Client: My antibody Fv is modelled covering a C-terminal helical stretch and nearby loops of a YwqK family antitoxin from an Ignavibacteria bacterium.

Target: MNDQLHRENGPAVELTDGHKKWYLNGKLHRGDGPAVEYVNGSKHWYLNGIRHREDGPAIEYGNGDRLWYLNGELHREDGPAKERANGNKYWYLNGNEIEYDPATWDHRVQESHVENIMND

Starting binder: VH: QVQLVQSGAEVKKPGASVKLSCKASGYRFGYYLIHWVRQAPGQSLEWLGWIAPLVGKTQYSQKFQDRVTITRDTSARTSYMELSSLRSGDTAVYFCARPSSIARPGIFAYWGKGTLVTVSS VL: DIQMTQSPDSLAVSLGERATINCKSSQSLFSSKNNMNQLAWYQQKPGQPPKVLIYWAYFRESGVPDRFSASGSGTDFTLTISSLQAADVAVYYCHQSLKRPLTFGQGTKVEIK

The two are predicted to dock like this:
């Protein structure tokens, strides 16, 4: 790679307490895995300082809790965006908790896409 | 896997309308917006608008909003774009396109092959 | 409307050499919603639809070779092909998705010298 700004991932930074962090241009960032790994096993995904993961939970707590984020907000379209280790489940779109109803869910999902596409 | 299959070429006279189709397969039709974009011969791409296929909401480029209508038939998994009051400057290849992911709704990874519309007297 | 201006309009580069394309927007493409510049690069070959190469100014789309890289922020953006191959002969467009109407640059034609 011959250019100055083509980095997808920064190097790992191991802190004195054993936590690991990945940075690019001063912001938490890692494209191929969690950008923060805590010694207790918790893992957090970030792109360019914003909590974000498209193919799974953006937070995996060591206790088994799982949270899905897109662009810094709780969001998941094919299931609950918050799955607690005790089995409790919560649905979110664009950071808002939604009472799940299989009859209306797809409509709510598309409304969230309309909300997210550019300003008018 | 994801495919957007567009209708065939059209020849129209000035003042007529054209209605083009874009049939989607390989994904859940209602989960993604469908955008329409055109390209005149030898020129750049020009965005026309989008439709949210389940809810039916649309947004059009202000340049075209008086002449363009984007619709869908969800049972046919098809979006339509109609352009009225055609003029020679509307000669172009018309594409439908879908975003690569829900996180990037304005960035298009999937495109139809395009439909050539020729407007001539 | 956000105007997108590319330079140069055309570029002839020897095989294996570096090609550089610039794109300038009339206003900043940065979005605080996700801390990303809403800028993409597309490749288009004759008779084909465009193919996205880069999103958010410097992230490569899956399957795009690593000889394609991009940089920039705000209003100034660059696409680089580090070692031009015959398959890279195409027209390249920058594209903003921050505000409607979505707009494209006028294109840069890349040819083998």
């Amino acid at each position: 790679m011959n250019d100055q700004l083509h980095r997808e991932n920064g190097p790992a930074v191991e802190l004195t307490d054993g936590h690991k962090k990945w940075y690019l241009n001063g912001k938490l960032h890692r494209g191929d895995g969690p950008a923060v790994e805590y010694v207790n096993g918790s893992k957090h995904w970030y792109l360019n300082g914003i909590r974000h993961r498209e193919d799974g939970p953006a937070i995996e707590y060591g206790n088994g809790d799982r949270l899905w984020y897109l662009n810094g907000e709780l969001h998941r379209e094919d299931g609950p965006a918050k799955e607690r280790a005790n089995g409790n489940k919560y649905w979110y779109l664009n950071g808002n908790e939604i009472e799940y109803d299989p009859a209306t869910w797809d409509h709510r999902v598309q409304e969230s896409h309309v909300e997210n596409i550019m300003n008018d | 896997q994801v495919q957007l299959v567009q209708s065939g070429a059209e020849v129209k006279k000035p003042g007529a309308s054209v209605k083009l189709s874009c049939k989607a397969s390989g994904y859940r039709f209602g989960y993604y917006l469908i955008h329409w974009v055109r390209q005149a011969p030898g020129q750049s791409l020009e965005w026309l608008g989008w439709i949210a296929p389940l809810v039916g909401k649309t947004q059009y480029s202000q340049k075209f909003q008086d002449r363009v209508t984007i619709t869908r038939d969800t049972s046919a998994r098809t979006s339509y774009m109609e352009l009225s009051s055609l003029r020679s400057g509307d000669t172009a290849v018309y594409f439908c396109a879908r975003p690569s992911s829900i996180a990037r709704p304005g960035i298009f990874a999937y495109w139809g092959k395009g439909t050539l519309v020729t407007v001539s007297s | 409307d956000i105007q997108m201006t590319q330079s140069p309009d055309s570029l002839a580069v020897s095989l294996g050499e570096r090609a550089t394309i610039n794109c300038k927007s009339s206003q900043s493409l940065f979005s605080s919603k996700n801390n990303m510049n809403q800028l993409a690069w597309y490749q288009q070959k004759p008779g084909q639809p465009p193919k996205v190469l880069i999103y958010w100014a410097y992230f490569r789309e899956s399957g795009v070779p690593d000889r394609f890289s991009a940089s920039g922020s705000g209003t100034d953006f660059t696409l680089t092909i580090s070692s031009l191959q015959a398959a890279d002969v195409a027209v390249y467009y920058c594209h903003q998705s921050l505000k409607r109407p979505l707009t494209f640059g006028q294109g840069t034609k890349v040819e083998i010298k």

Consultant: The heavy chain mainly takes the helix, the light chain the loops. All structures and mutation effects here are inferred by computation, not measured. Numbering is sequential along each chain, and the best design so far is the reference.

Client: Heavy-chain Gly30 hydrogen-bonds through its backbone to target Gln110, and Ala52 rests against that glutamine. Judge G30S with A52Y: does predicted binding drop?

Consultant: Yes, steeply, and no reliable binding arrangement emerges. Larger side chains may crowd Gln110, though neither mutation can be blamed alone.

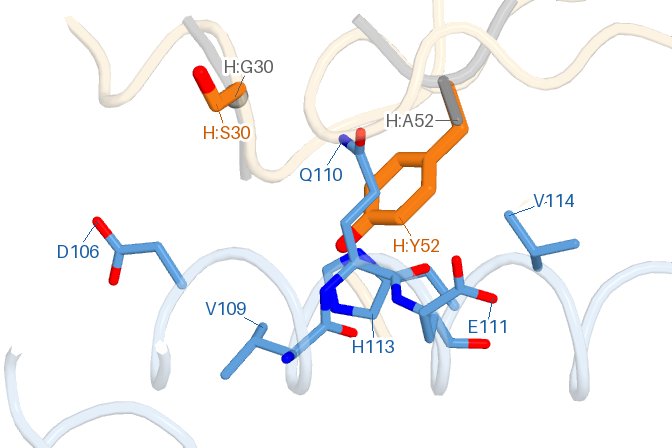
Heavy-chain G30S and A52Y, overlaid on the earlier pose near target Gln110, with old side chains gray, new ones orange and target residues blue. Here and below, any dashes link polar atoms that lie close in one sampled model; some don't hold up in repeat predictions, and the text doesn't count them.

Client: Heavy-chain Leu33 touches target Ile117. Quick check on L33M: predicted gain, loss or wash?

Consultant: A wash, so the reference stands. Methionine also reaches target His113 and Val114, but either hydrophobic side chain seems adequate.

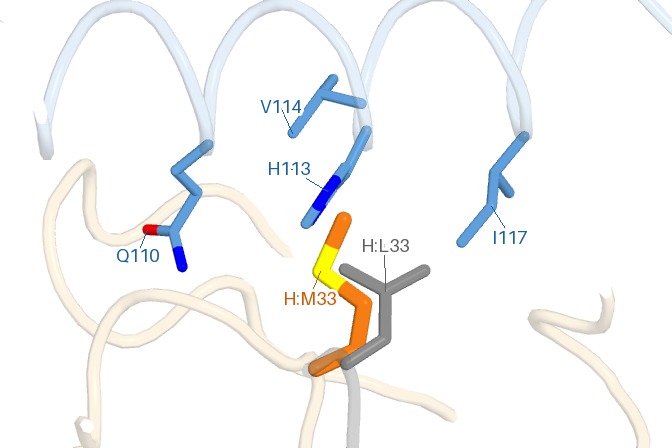
Heavy-chain L33M beside target His113, Val114 and Ile117.

Client: Heavy-chain Leu54 lies against target Asp106 and Gln110, its backbone bonding to the latter. Can I order L54S without worrying about binding?

Consultant: No, predicted binding falls sharply. The complex becomes too uncertain to assign contacts; serine is probably too small and polar to replace leucine's packing.

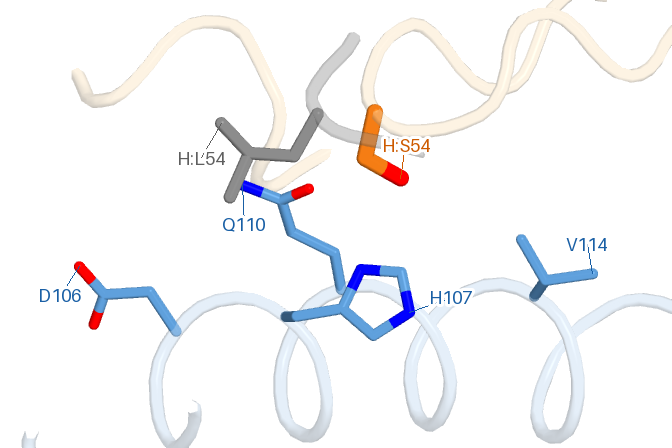
Heavy-chain L54S near target Asp106 and Gln110.

Client: Heavy-chain Pro53 grazes target Gln110, while Val55 contacts His107 and Gln110, with a backbone bond to the latter. Does P53G with V55I weaken or strengthen the modelled association?

Consultant: It strengthens it, making this the reference. Ile55 keeps valine's contacts, Gly53 adds a backbone bond to Gln110, and heavy-chain Ser101 gains a bond to target Glu54. Glycine may let the loop settle around the glutamine, but the mutations' contributions can't be separated.

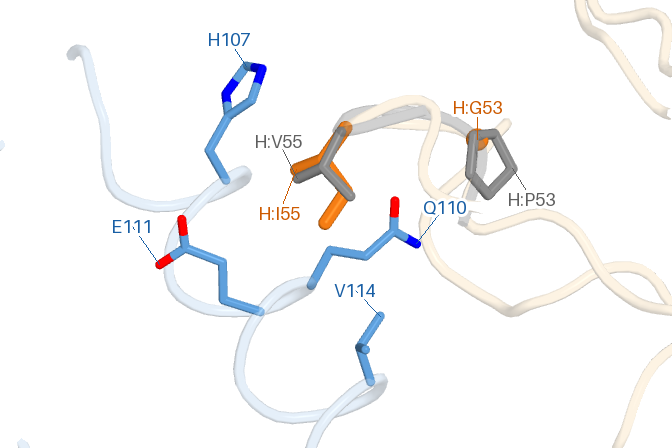
Heavy-chain P53G and V55I near target His107 and Gln110.

Client: Light-chain Asn35 touches target Ile50 and makes a backbone hydrogen bond to Asn48. Is N35L predicted to bind more strongly or weakly than the reference?

Consultant: More weakly. Leucine keeps Ile50 but loses the bond, suggesting that this loop wants a polar partner.

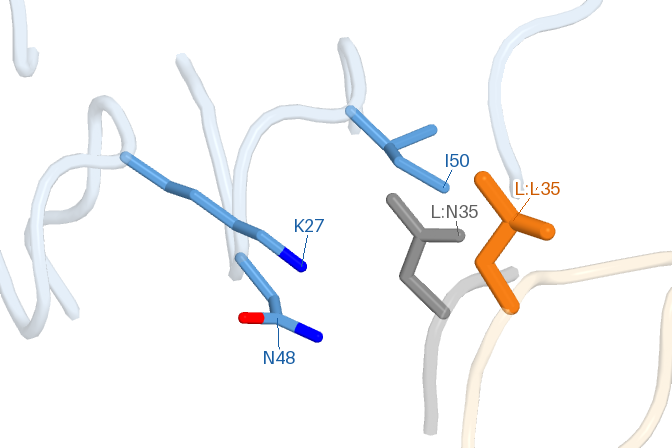
Light-chain N35L beside target Asn48 and Ile50.

Client: Light-chain Phe59 sits against target His29 and Leu47. Does F59L lower predicted binding?

Consultant: Yes, it drops. Leucine hardly reaches either residue, probably for want of a broad, flat ring.

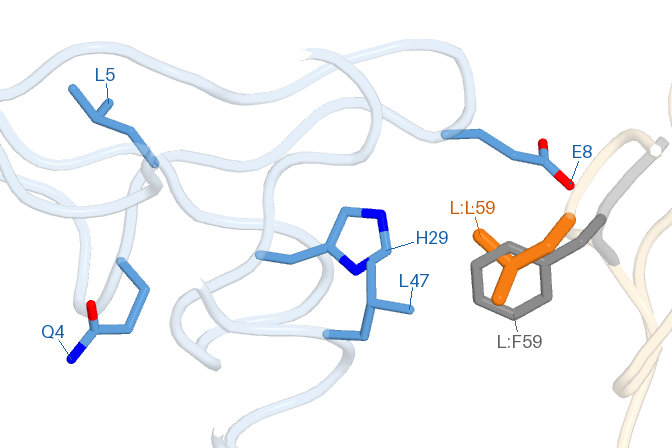
Light-chain F59L near target His29 and Leu47.

Client: And light-chain F59W, against the same pair: gain, loss or wash?

Consultant: A predicted wash, so Phe59 stays. Tryptophan keeps both contacts and adds target Arg7. An aromatic ring seems to matter, with no benefit from enlarging it.

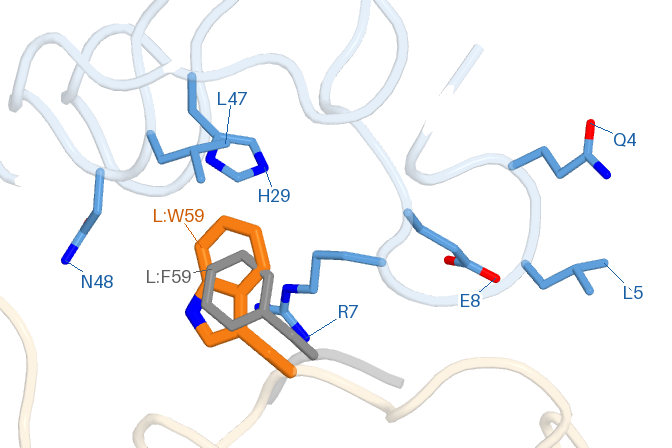
Light-chain F59W beside target Arg7, His29 and Leu47.

Client: Heavy-chain Ile102 contacts target Leu70, Glu77 and His113. Can I order I102V without losing binding?

Consultant: Yes, binding is expected to improve, and this becomes the reference. Valine keeps Glu77 and His113 but gives up Leu70. The contacts don't explain the gain; perhaps the smaller side chain fits more easily.

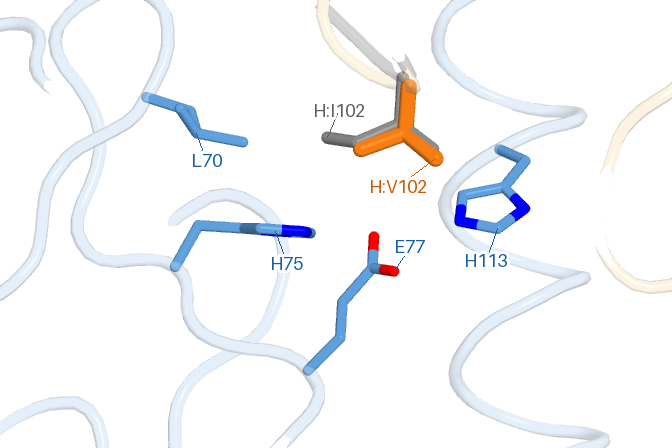
Heavy-chain I102V near target Leu70, Glu77 and His113.

Client: Heavy-chain Pro105 rests on target Ile117, and light-chain Leu98 has no lasting contact. Does P105R with L98F weaken or strengthen the association?

Consultant: It weakens it, in the prediction. Arg105 bonds to the backbone of target Asn116, while Phe98 touches target Asn119 and bonds to it backbone to backbone. Losing hydrophobic contact with Ile117 may outweigh these additions, though either mutation could be responsible.

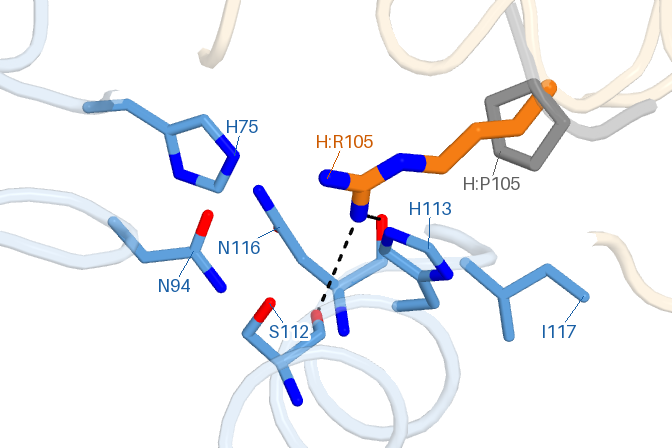
Heavy-chain P105R near target Asn116 and Ile117.

Client: Heavy-chain Tyr32 only brushes target Gln110, and Pro105 again sits on Ile117. Is Y32N with P105L a stronger or weaker binder?

Consultant: Predicted stronger, so it is the new reference. Asn32 makes a backbone bond to Gln110, and Leu105 spans target His113 and Ile117. Heavy-chain Tyr31 also trades several hydrogen bonds for contact with target Asp106. The pair plausibly fits the helix better, but neither gets sole credit.

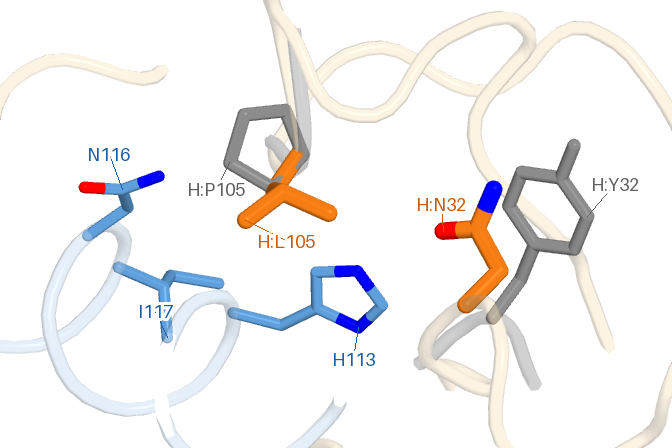
Heavy-chain Y32N and P105L, with target His113 and Ile117.

Client: Given that backbone bond from heavy-chain Asn32 to target Gln110, judge N32K: does predicted binding drop?

Consultant: It does. Lysine scarcely meets Gln110 and the bond disappears, suggesting that the side chain influences where the backbone sits.

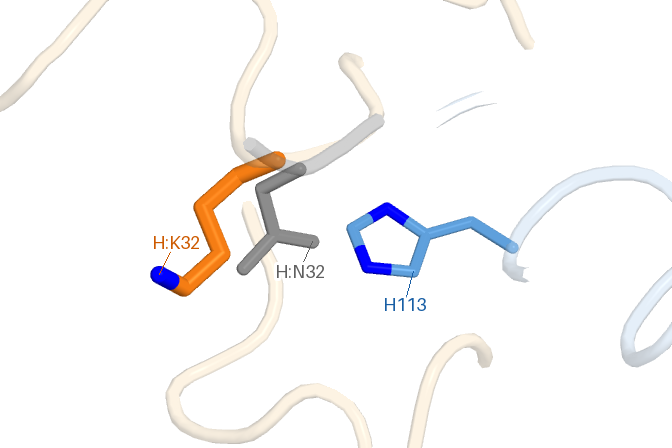
Heavy-chain N32K near target His113.

Client: Heavy-chain Ala103 makes a backbone bond to target Asn71, and light-chain Phe59 covers target His29 and Leu47. A103Y with F59L: gain, loss or wash?

Consultant: A predicted loss. Tyr103 contacts target His52, Glu54 and Leu70 and bonds to Arg53's backbone, but the Asn71 bond goes, and Leu59 has no stable contact. F59L was already unfavorable alone, so tyrosine's own effect is unclear.

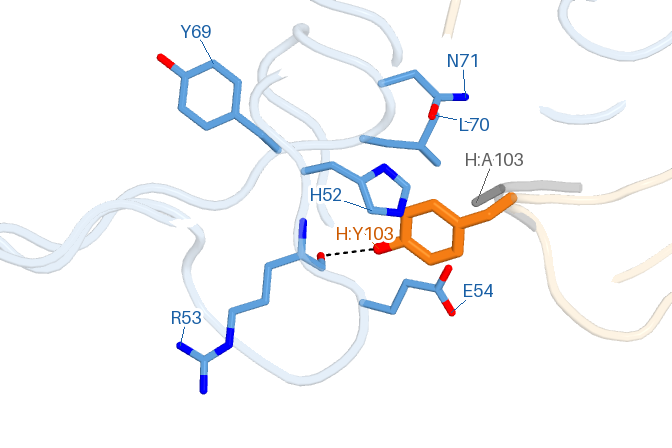
Heavy-chain A103Y among target His52, Arg53, Glu54 and Leu70.

Client: Heavy-chain Arg28 forms a salt bridge with target Asp106, and Ala103 has that Asn71 bond. Can I safely order R28N with A103H?

Consultant: No, expect much weaker binding. Asn28 loses contact, and His103 trades Asn71 for target His52, Glu54 and Leu70. As with tyrosine, bonds from heavy-chain Ser101 to Glu54 and light-chain Asn34 to Asn71 vanish. Both the missing charge pair and a disruptive ring could contribute.

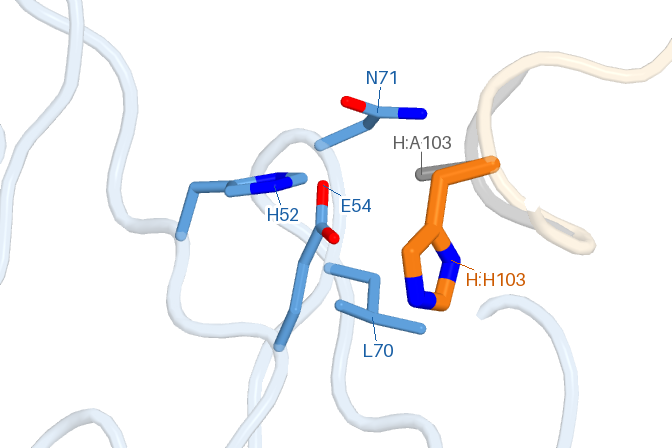
Heavy-chain A103H near target His52, Glu54 and Leu70.

Client: Heavy-chain Gly30 bonds to target Gln110. Light-chain Asn35 now bonds twice to target Asn48 and touches both it and Ile50. Does G30P with N35S weaken or strengthen the modelled association?

Consultant: It weakens it. Pro30 keeps its bond, while Ser35 keeps Ile50 but only one bond to Asn48. Serine may be too short, though proline's rigidity could also cost something.

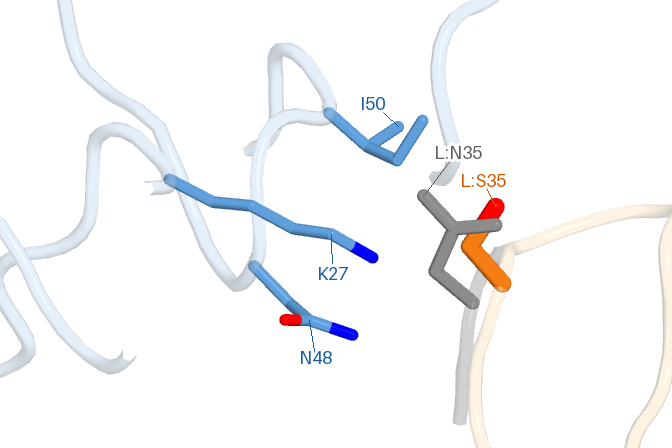
Light-chain N35S beside target Asn48 and Ile50.

Client: Heavy-chain Leu105 spans target His113 and Ile117. Is L105Y stronger or weaker than the reference?

Consultant: Predicted weaker. Tyrosine keeps only Ile117, and despite new contacts elsewhere, heavy-chain Asn32 and Ala103 lose their backbone bonds to the target. The ring probably shifts the fit along the helix.

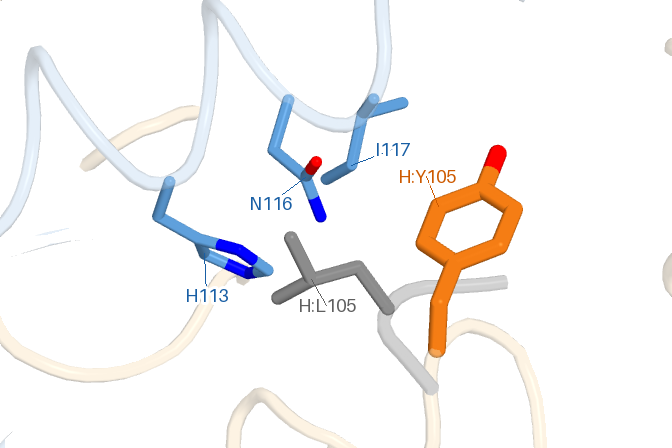
Heavy-chain L105Y near target His113 and Ile117.

Client: Heavy-chain Arg104 forms a salt bridge with target Glu54, next to Leu105 on His113 and Ile117. Does R104I with L105F lower predicted binding?

Consultant: Yes, severely. Ile104 hardly meets Glu54, and Phe105, like tyrosine, keeps only Ile117. The lost salt bridge may compound an awkward ring, but the two aren't separated.

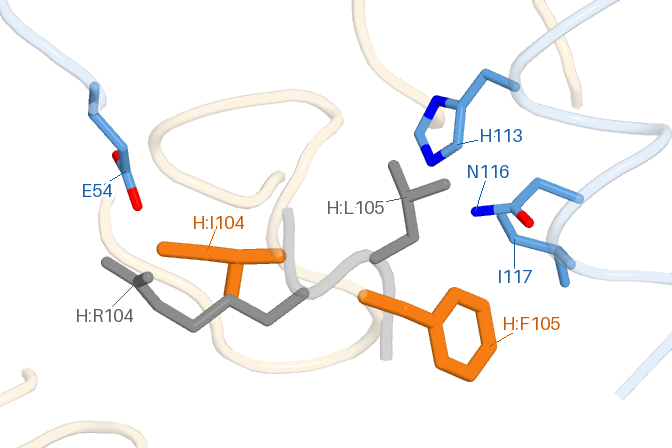
Heavy-chain R104I and L105F near target Glu54, His113 and Ile117.

Client: Which design comes out best?

Consultant: The one carrying heavy-chain Y32N, P53G, V55I, I102V and P105L, with the light chain unchanged. It is predicted to bind far better than the start, with a confidently modelled interface.

Final binder: VH: QVQLVQSGAEVKKPGASVKLSCKASGYRFGYNLIHWVRQAPGQSLEWLGWIAGLIGKTQYSQKFQDRVTITRDTSARTSYMELSSLRSGDTAVYFCARPSSVARLGIFAYWGKGTLVTVSS VL: DIQMTQSPDSLAVSLGERATINCKSSQSLFSSKNNMNQLAWYQQKPGQPPKVLIYWAYFRESGVPDRFSASGSGTDFTLTISSLQAADVAVYYCHQSLKRPLTFGQGTKVEIK

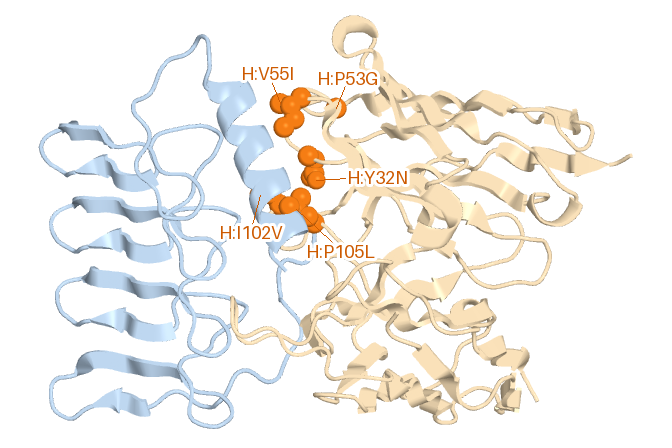
The final complex, with the target pale blue, the binder pale orange and side chains differing from the start as orange spheres.

Client: So what does this target want from a binder?

Consultant: The predictions favor surrounding target Gln110 with backbone hydrogen bonds, from heavy-chain Gly30, Asn32, Gly53, Leu54 and Ile55, while keeping leucine's bulk at 54. Along target His113 and Ile117, they favor non-aromatic hydrophobic side chains on the heavy chain: leucine or methionine at 33 and leucine at 105, with a compact valine at 102. On the light chain, they favor an aromatic at 59 against target His29 and Leu47, and asparagine at 35 for target Asn48.

They argue against lysine at heavy-chain 32 and tyrosine at 105. More tentatively, since these mutations came in pairs, they favor keeping heavy-chain Arg28 and Arg104 opposite target Asp106 and Glu54, and avoiding larger side chains at heavy-chain 30, 52 and 103.